# Reshaping a helical minibinder against RuvA

The starting design is a 90-residue helical minibinder that lays its first two helices across RuvA, the Holliday junction ATP-dependent DNA helicase subunit, here from Oceanospirillales. The target sequence may represent a single domain of the protein. Nothing was measured: every structure and outcome here comes from a structure prediction model.

Target sequence: MIGHLRGILLEKNPPFMLLDVAGVGYEIEASMNTFYRLPEVGKEVSLYTHMVVREDAQLLYGFADIQEKGLFRELIKTNGVGPKLAITILSGTQGDALFVV

Starting binder: HPISAKERKQYQKYLAQQVDVLISEARKEAEEYEASGGKMREEAIRAFKQLLLFSIRLLRKNQEIMTPELREKSRKFIKQLEQAIEKLSQ

Folding the sequences together gives this model.
Amino acid sequence: MIGHLRGILLEKNPPFMLLDVAGVGYEIEASMNTFYRLPEVGKEVSLYTHMVVREDAQLLYGFADIQEKGLFRELIKTNGVGPKLAITILSGTQGDALFVV
Amino acid sequence: HPISAKERKQYQKYLAQQVDVLISEARKEAEEYEASGGKMREEAIRAFKQLLLFSIRLLRKNQEIMTPELREKSRKFIKQLEQAIEKLSQ
């Protein structure tokens, strides 16, 4: 389980970013909240992450803080809420405040 | 914070995709509500209202960065969401 990554931001291509961690490129999906908080390409980024492993995919979701990650993990436990909707819900939060709780 | 012109266009595209996700989910829930004859469980109605309220918050929070077209689409969608919330609160 990959729970945190620190590296150099190589690309922003929402919903994805590319993070270089010691020569390994991680593709990470994130909310608008996280994108607004990212530095310029070429700068260092630290992200909390959540990995979803499927038979045909390994997906990383990134968060600017632990509260955003915590909300994501609770949302995807909810029946009918998949990662795409959960990321969308996070894009409407007020950073350190949780609407859905 | 300063967002480059390239970043602004990318964020606008992503926001448009997120608005489409919200419209699709709200439509799906509204169809389920109507199919039940308005007799959904209390927990399901509360969850539906929360989705609608959250959708309004996302739309309002991100209006400043939206294209004029997406802003107008979002304004119309907000009106529909407010009407739906009022109906569900009867």
């Amino acid at each position: 389980m990959i729970g945190h990554l620190r590296g150099i931001l190589l690309e922003k291509n929402p919903p994805f970013m590319l993070l270089d961690v010691a020569g390994v490129g991680y593709e990470i999906e994130a909310s608008m909240n996280t994108f607004y908080r990212l530095p310029e390409v070429g700068k260092e980024v630290s992200l909390y992450t959540h990995m979803v492993v499927r038979e045909d995919a390994q997906l990383l979701y990134g968060f600017a803080d632990i509260q955003e990650k915590g909300l994501f993990r609770e949302l995807i436990k909810t029946n009918g809420v998949g990662p795409k909707l959960a990321i969308t819900i996070l894009s409407g939060t007020q950073g350190d405040a949780l609407f859905v709780v | 914070h300063p967002i480059s012109a390239k970043e602004r266009k990318q964020y606008q595209k992503y926001l448009a995709q997120q608005v489409d996700v919200l419209i699709s989910e709200a439509r799906k829930e509204a169809e389920e509500y109507e199919a039940s004859g308005g007799k959904m469980r209390e927990e399901a109605i509360r969850a539906f209202k929360q989705l609608l309220l959250f959708s309004i918050r996302l739309l309002r929070k991100n209006q400043e960065i939206m294209t004029p077209e997406l802003r107008e689409k979002s304004r119309k969608f907000i009106k529909q969401l407010e009407q739906a919330i009022e109906k569900l609160s009867q």

Helix 1 spans two patches of the target. At one end, binder Y11 and Y14 settle against a hydrophobic surface around target P14, M32 and F35, while binder E7 and Q10 hold target K12. Further along, binder Q18, V21, L22 and E25 follow the target helix bearing L85, T88 and S91. Helix 2 runs alongside, bringing binder F54 to target I89 and hydrogen bonding through K61 and N62 near target Y36 and S91.

Each candidate is made from, and compared with, the best design so far, called the reference.

## Y14H

Binder Y14 rests against target P14, P15, M32 and F35 and hydrogen bonds to the backbone of A30. Histidine here is predicted to be very harmful. The binder can no longer be placed with confidence, so there are no new contacts to read. A smaller, more polar ring is probably a poor match for this greasy patch.

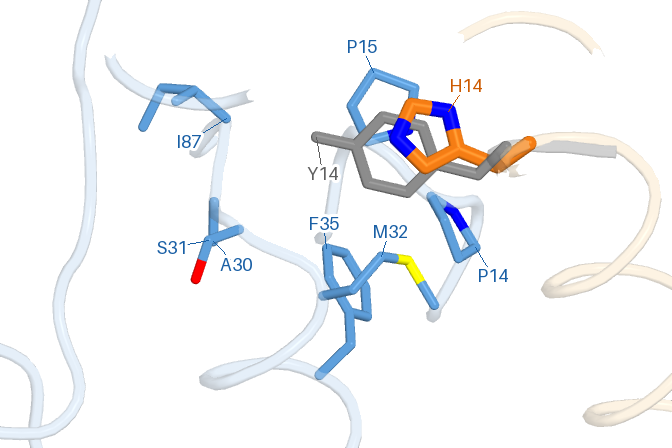
Y14H, with the old side chain in gray, the new one in orange, and target residues including P14, P15, M32 and F35 in blue. Each close-up shows one of several predicted models, with close polar atoms joined by dashes; the text goes by what most predictions agree on, which may be fewer bonds.

## V21L

On helix 1, binder V21 touches target T88. Lengthening it to leucine is predicted to be helpful, and this candidate becomes the reference. L21 now meets target K84 and L85, and far away binder H1 picks up target P39. The extra reach likely lets it cover the neighboring leucine and the aliphatic stem of the lysine.

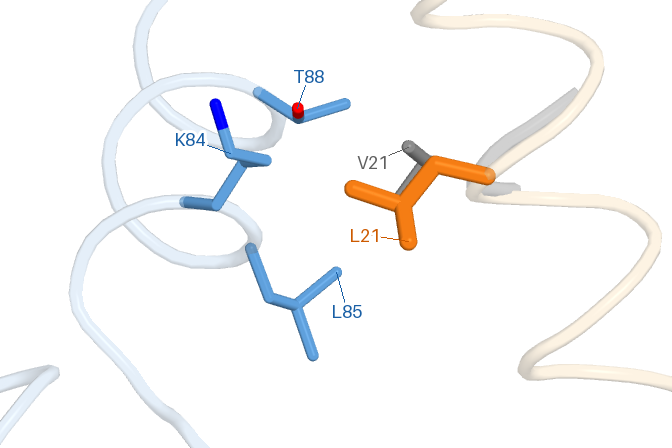
V21L beside target K84, L85 and T88.

## R57Q

Binder R57, on helix 2, only grazes target G92. The model predicts glutamine to be helpful, and it is carried forward with L21. Q57 lies against target F99. Shedding a long, charged side chain that made little contact may ease the approach to this fairly nonpolar stretch.

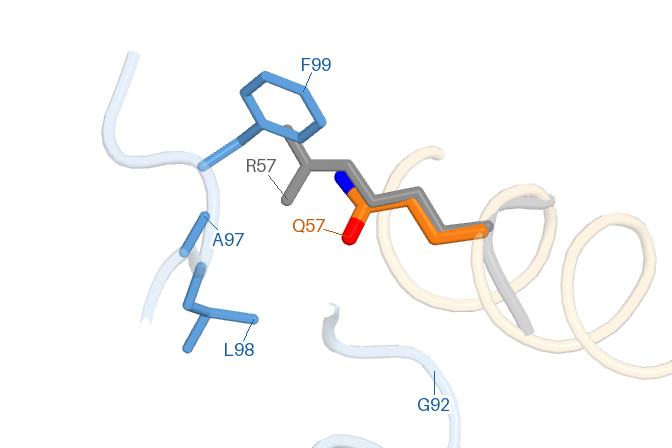
R57Q with target G92, A97, L98 and F99.

## F54W/I78L

Binder F54 leans on target I89 from helix 2, whereas I78, on helix 3, has no lasting contact with the target. Together the replacements are predicted to be helpful, and both join the reference.

W54 still meets target I89, and L78 stays off the interface. Binder Q57 gains target G92, while binder L58 loses target T88 and G92 and binder K61 loses target Q94. These contacts do not explain the gain, and neither replacement can be credited alone.

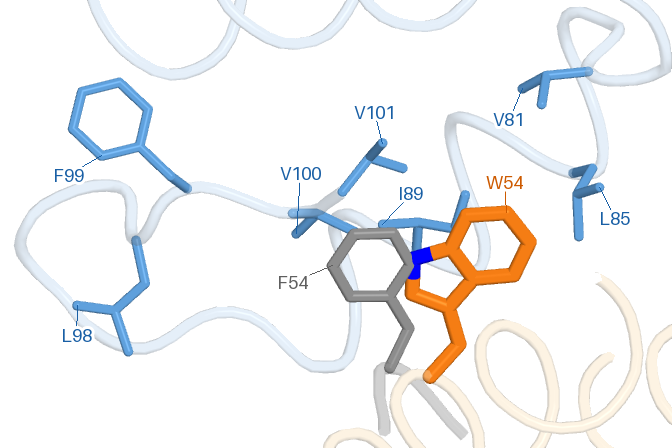
F54W among target V81, L85, I89 and F99.

## L21E

Glutamate takes the place of binder L21, which lies on target K84 and L85. This is predicted to be severely harmful, so leucine stays. E21 finds no stable partner and the binder shifts: its E7 and Q10 let go of target K12, and its I3 moves onto target M32 and Y36. Despite the nearby lysine, the site appears to favor nonpolar contact over an opposite charge.

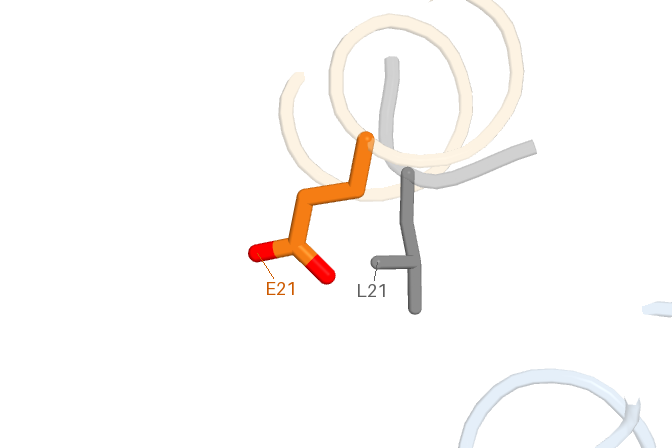
L21E, with the old binder laid onto the new pose and no target residue close enough to draw.

## L22M

Binder L22 sits against target T88. Methionine is predicted to be harmless, with no real advantage, and the reference stands. M22 reaches target L85 as well as T88, and binder H1 adds hydrogen bonds to target K12 and the E40 backbone. One flexible hydrophobic side chain seems to serve about as well as another.

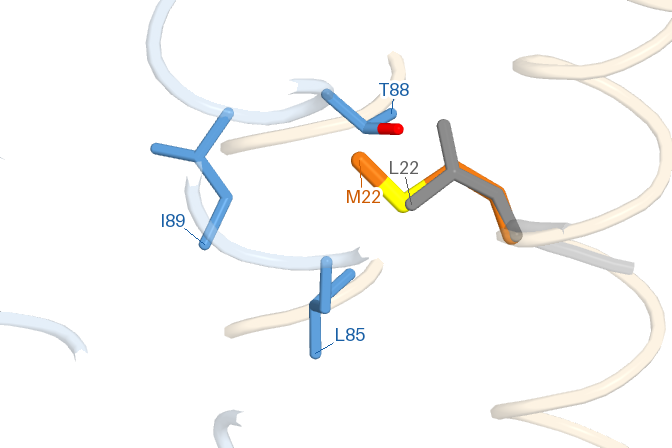
L22M next to target L85, T88 and I89.

## Y14F/Q18E

Binder Y14 covers the hydrophobic patch and bonds to the backbone of target A30, while binder Q18 touches target T88 and bonds to S91. The pair is predicted to be neutral and is not kept. F14 loses the hydrogen bond but retains the ring contacts and adds target S31, and E18 does what glutamine did. The ring at 14 thus appears to matter more than its hydroxyl, although the two replacements could be offsetting each other.

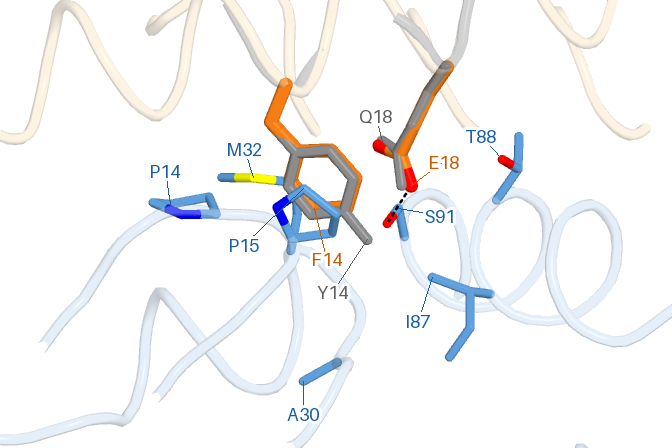
Y14F/Q18E with target residues including P14, A30, M32, T88 and S91.

## L15Y/Q50I

Binder L15 contacts target M32, and Q50 on helix 2 just brushes target V100 and V101. Changing both is predicted to be harmless but brings no gain, leaving the reference as it is. Neither new side chain holds a steady contact. Nearby, binder I3 takes over from I65 on target Y36, W54 gains target L85, and K61 trades its hydrogen bond to target T93 for simple contact. Both replaced positions look peripheral.

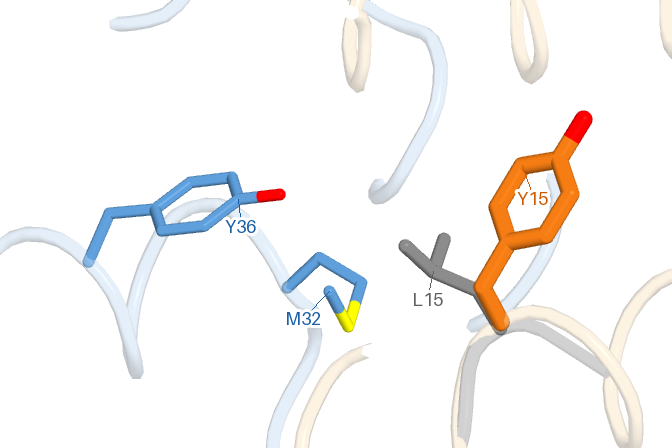
L15Y near target M32 and Y36.

## E25W

Far along helix 1, binder E25 lies against target L85. The prediction for tryptophan is harmful, and it is dropped. W25 still touches L85, and binder L51 and W54 gain target I89 and L71, respectively. However, binder N62 loses its bond to the target S91 backbone, and I65 leaves target Y36. Accommodating the bulky ring may disturb the seating of helix 2.

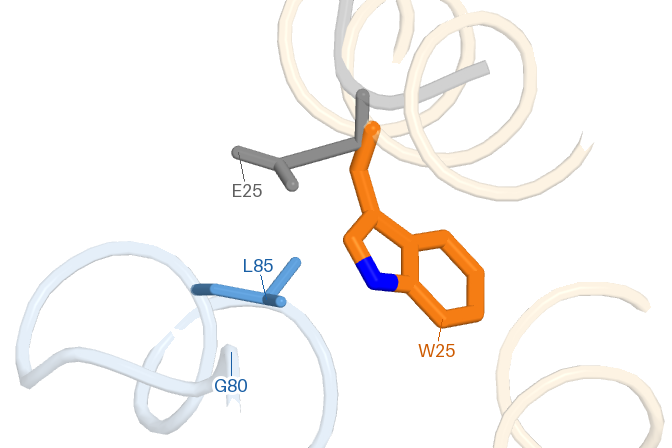
E25W beside target G80 and L85.

## Q10E/N62D

Binder Q10 bonds to the backbone of target K12 and touches P14, while binder N62 bonds to target Y36 and the S91 backbone. Turning both amides into acids is predicted to be highly harmful, and no reliable complex emerges. A carboxylate cannot donate a hydrogen bond to a backbone carbonyl and is costly to bury. Either position could suffer for that reason, and this candidate cannot separate them.

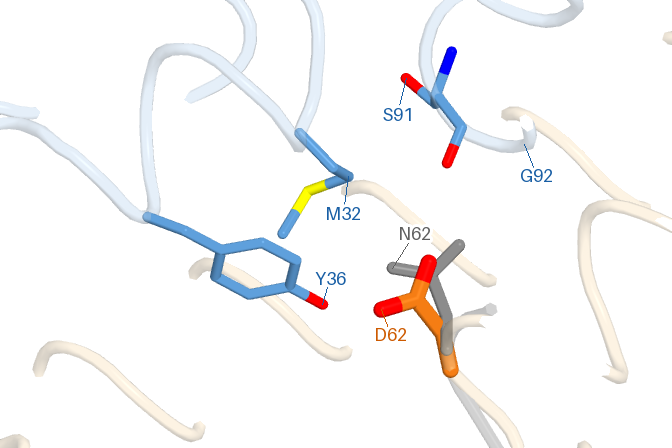
N62D, with the variant laid onto the earlier design's pose, near target M32, Y36, S91 and G92.

## E7M/E25L

Binder E7 forms a salt bridge with target K12, and binder E25 touches target L85. Making both hydrophobic is predicted to be very harmful. The binder moves, with M7 on target K12 and P14 and L25 on target G80, and its Q10 and Y11 lose their bonds to the target backbone. The salt bridge may help set the register of helix 1, but the replacement at 25 could also be responsible.

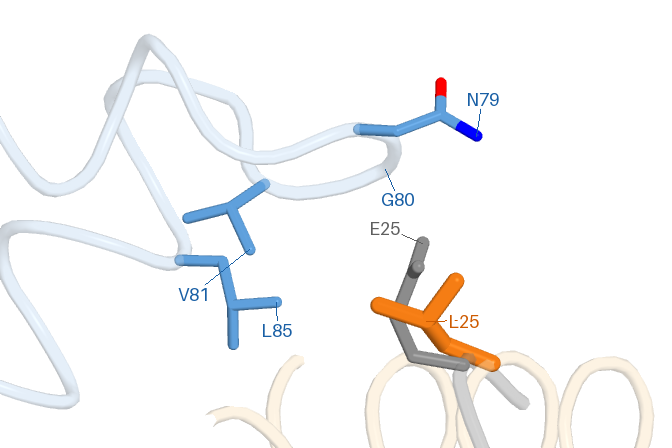
E25L, with the old binder laid onto the new pose, near target N79, G80, V81 and L85.

## N62V

Here binder N62, the hydrogen-bonding partner of target Y36 and S91, is replaced alone. Valine is predicted to be strongly harmful, leaving the model unable to settle on a docked arrangement. Its branched, nonpolar side chain can make neither bond, which suggests that the asparagine is an important tie between the two target helices.

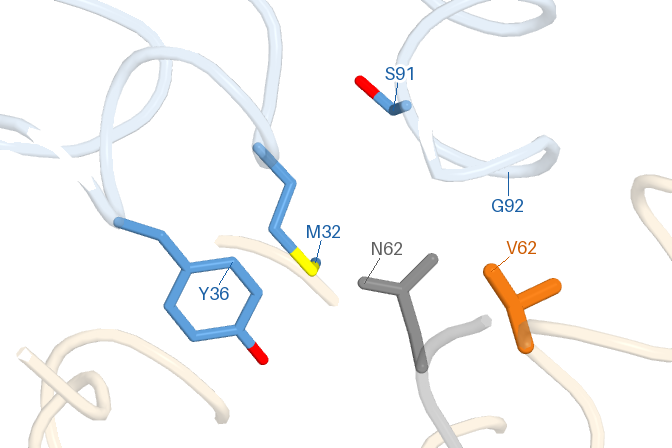
N62V with target M32, Y36, S91 and G92.

## Q57M

In the reference, still the design that gained F54W/I78L, binder Q57 contacts target G92. A methionine is predicted to be harmless without improving matters, so glutamine remains. M57 touches target G92 and T93, and binder K61 regains target Q94. Since both uncharged side chains do similarly, the earlier gain here plausibly came from removing arginine.

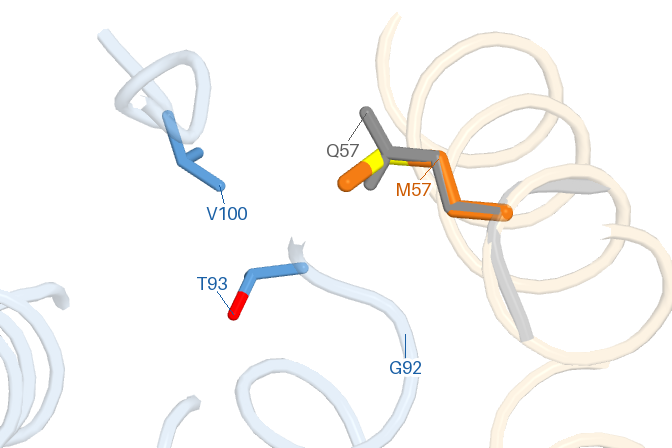
Q57M alongside target G92, T93 and V100.

## W54I

Binder W54 rests on target I89. Trimming it to isoleucine is predicted to be neutral, and the reference keeps tryptophan. I54 contacts target I89 and F99, while binder E25 slips off target L85. The position apparently accepts hydrophobic side chains of quite different sizes, with no particular need for an indole.

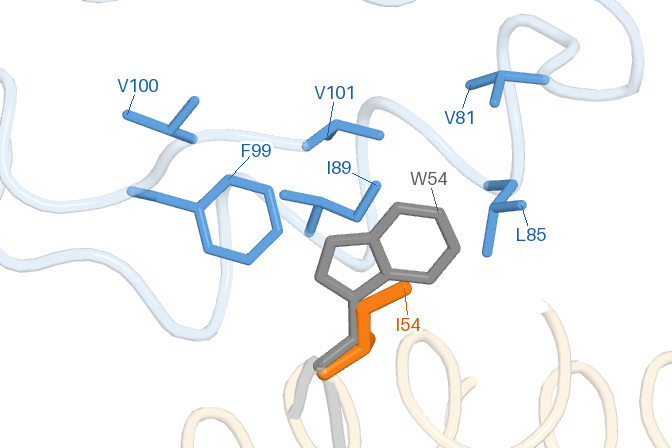
W54I among target V81, L85, I89 and F99.

## L15I

Binder L15, which touches target M32, is exchanged for its isomer. The swap is predicted to be harmless, with nothing gained, and is not adopted. I15 keeps the same contact, so the branching of this side chain seems to matter little.

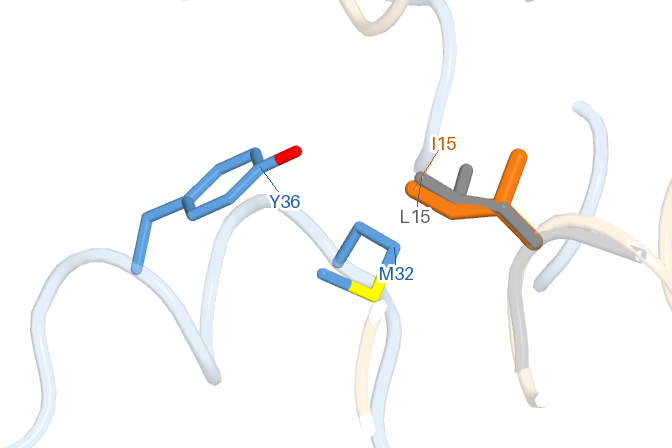
L15I near target M32 and Y36.

## I65F

On helix 2, binder I65 sits against target Y36. Phenylalanine is predicted to be very harmful. F65 reaches target M32 as well as Y36, but the whole binder shifts, bringing its I3 onto target M32, F35 and Y36 and pulling E7 and Q10 off target K12. The ring is probably too large to fit the original arrangement.

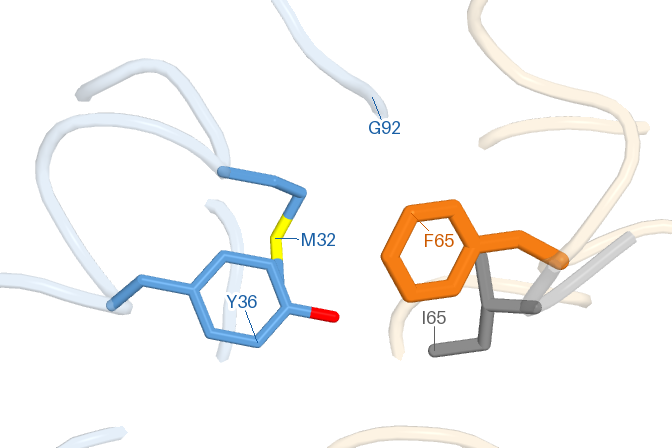
I65F, with the old binder laid onto the new pose, near target M32, Y36 and G92.

## L22V

Valine shortens binder L22, the neighbor of target T88. Its predicted effect is neutral, and leucine is retained. V22 only skims target L85 and T88. Elsewhere binder W54 gains target L75, L58 replaces Q57 against target G92, and L15 loses target M32. With methionine also tolerated, close packing at 22 seems to contribute little.

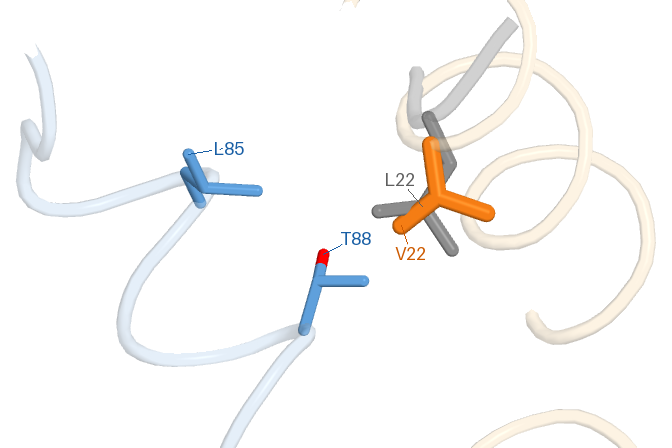
L22V beside target L85 and T88.

## Y14I

Isoleucine replaces the ring of binder Y14, which covers target P14, P15, M32 and F35 and bonds to A30. This is predicted to be harmful, though less so than histidine. I14 keeps the prolines and M32 but loses F35 and A30, and binder Q10 and Y11 lose their bonds to the target backbone. Hydrophobicity alone appears insufficient, as the patch likely needs the breadth of a six-membered aromatic ring.

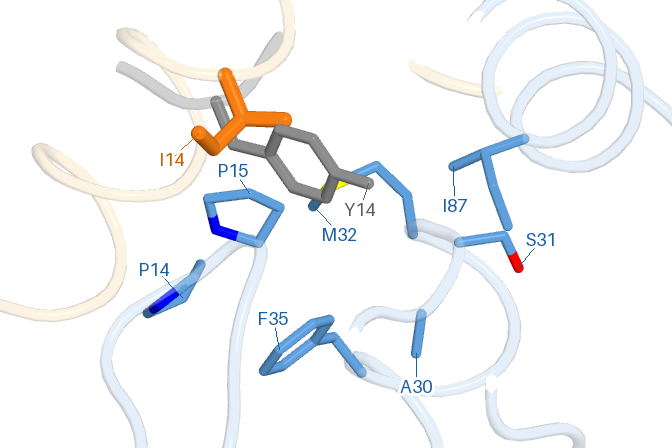
Y14I against target residues including P14, P15, M32 and F35.

## The resulting design and what RuvA asks of a binder

The best design carries V21L/F54W/R57Q/I78L. It is predicted to be far better than the start, and its interface is modelled with confidence.

Final binder: HPISAKERKQYQKYLAQQVDLLISEARKEAEEYEASGGKMREEAIRAFKQLLLWSIQLLRKNQEIMTPELREKSRKFLKQLEQAIEKLSQ

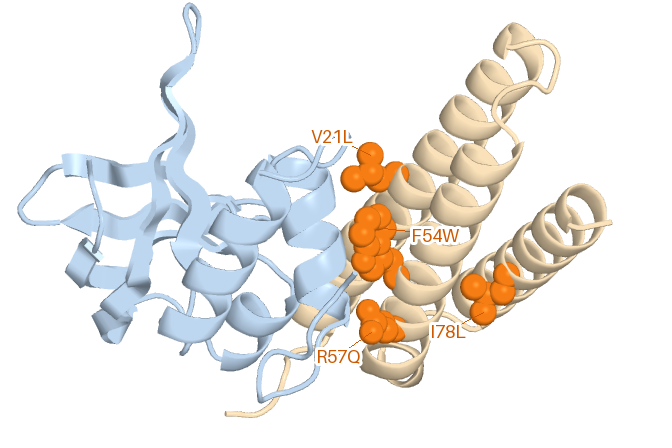
The whole final complex, with the target in pale blue, the binder in pale orange, and side chains that differ from the start as orange spheres.

On helix 1, the predictions favor a tyrosine or phenylalanine ring at binder position 14, over target P14, P15, M32 and F35. Binder Y11 shares that patch, though it was never varied. They also favor leucine at 21, long enough to reach target K84 and L85. On helix 2, they favor asparagine at 62 to link target Y36 and S91, a modest aliphatic side chain at 65, an uncharged one at 57 and a hydrophobic one at 54. Binder E7 and Q10 are worth keeping for their hold on target K12, although each was replaced only as part of a pair. Positions 15 and 22 leave room for variation.

The predictions argue against histidine or isoleucine at binder position 14, an acid at 21, large rings at 25 or 65, and loss of the amide at 62. Extra hydrophobic contact is not expected to pay when it displaces the polar contacts that appear to hold the helices in register.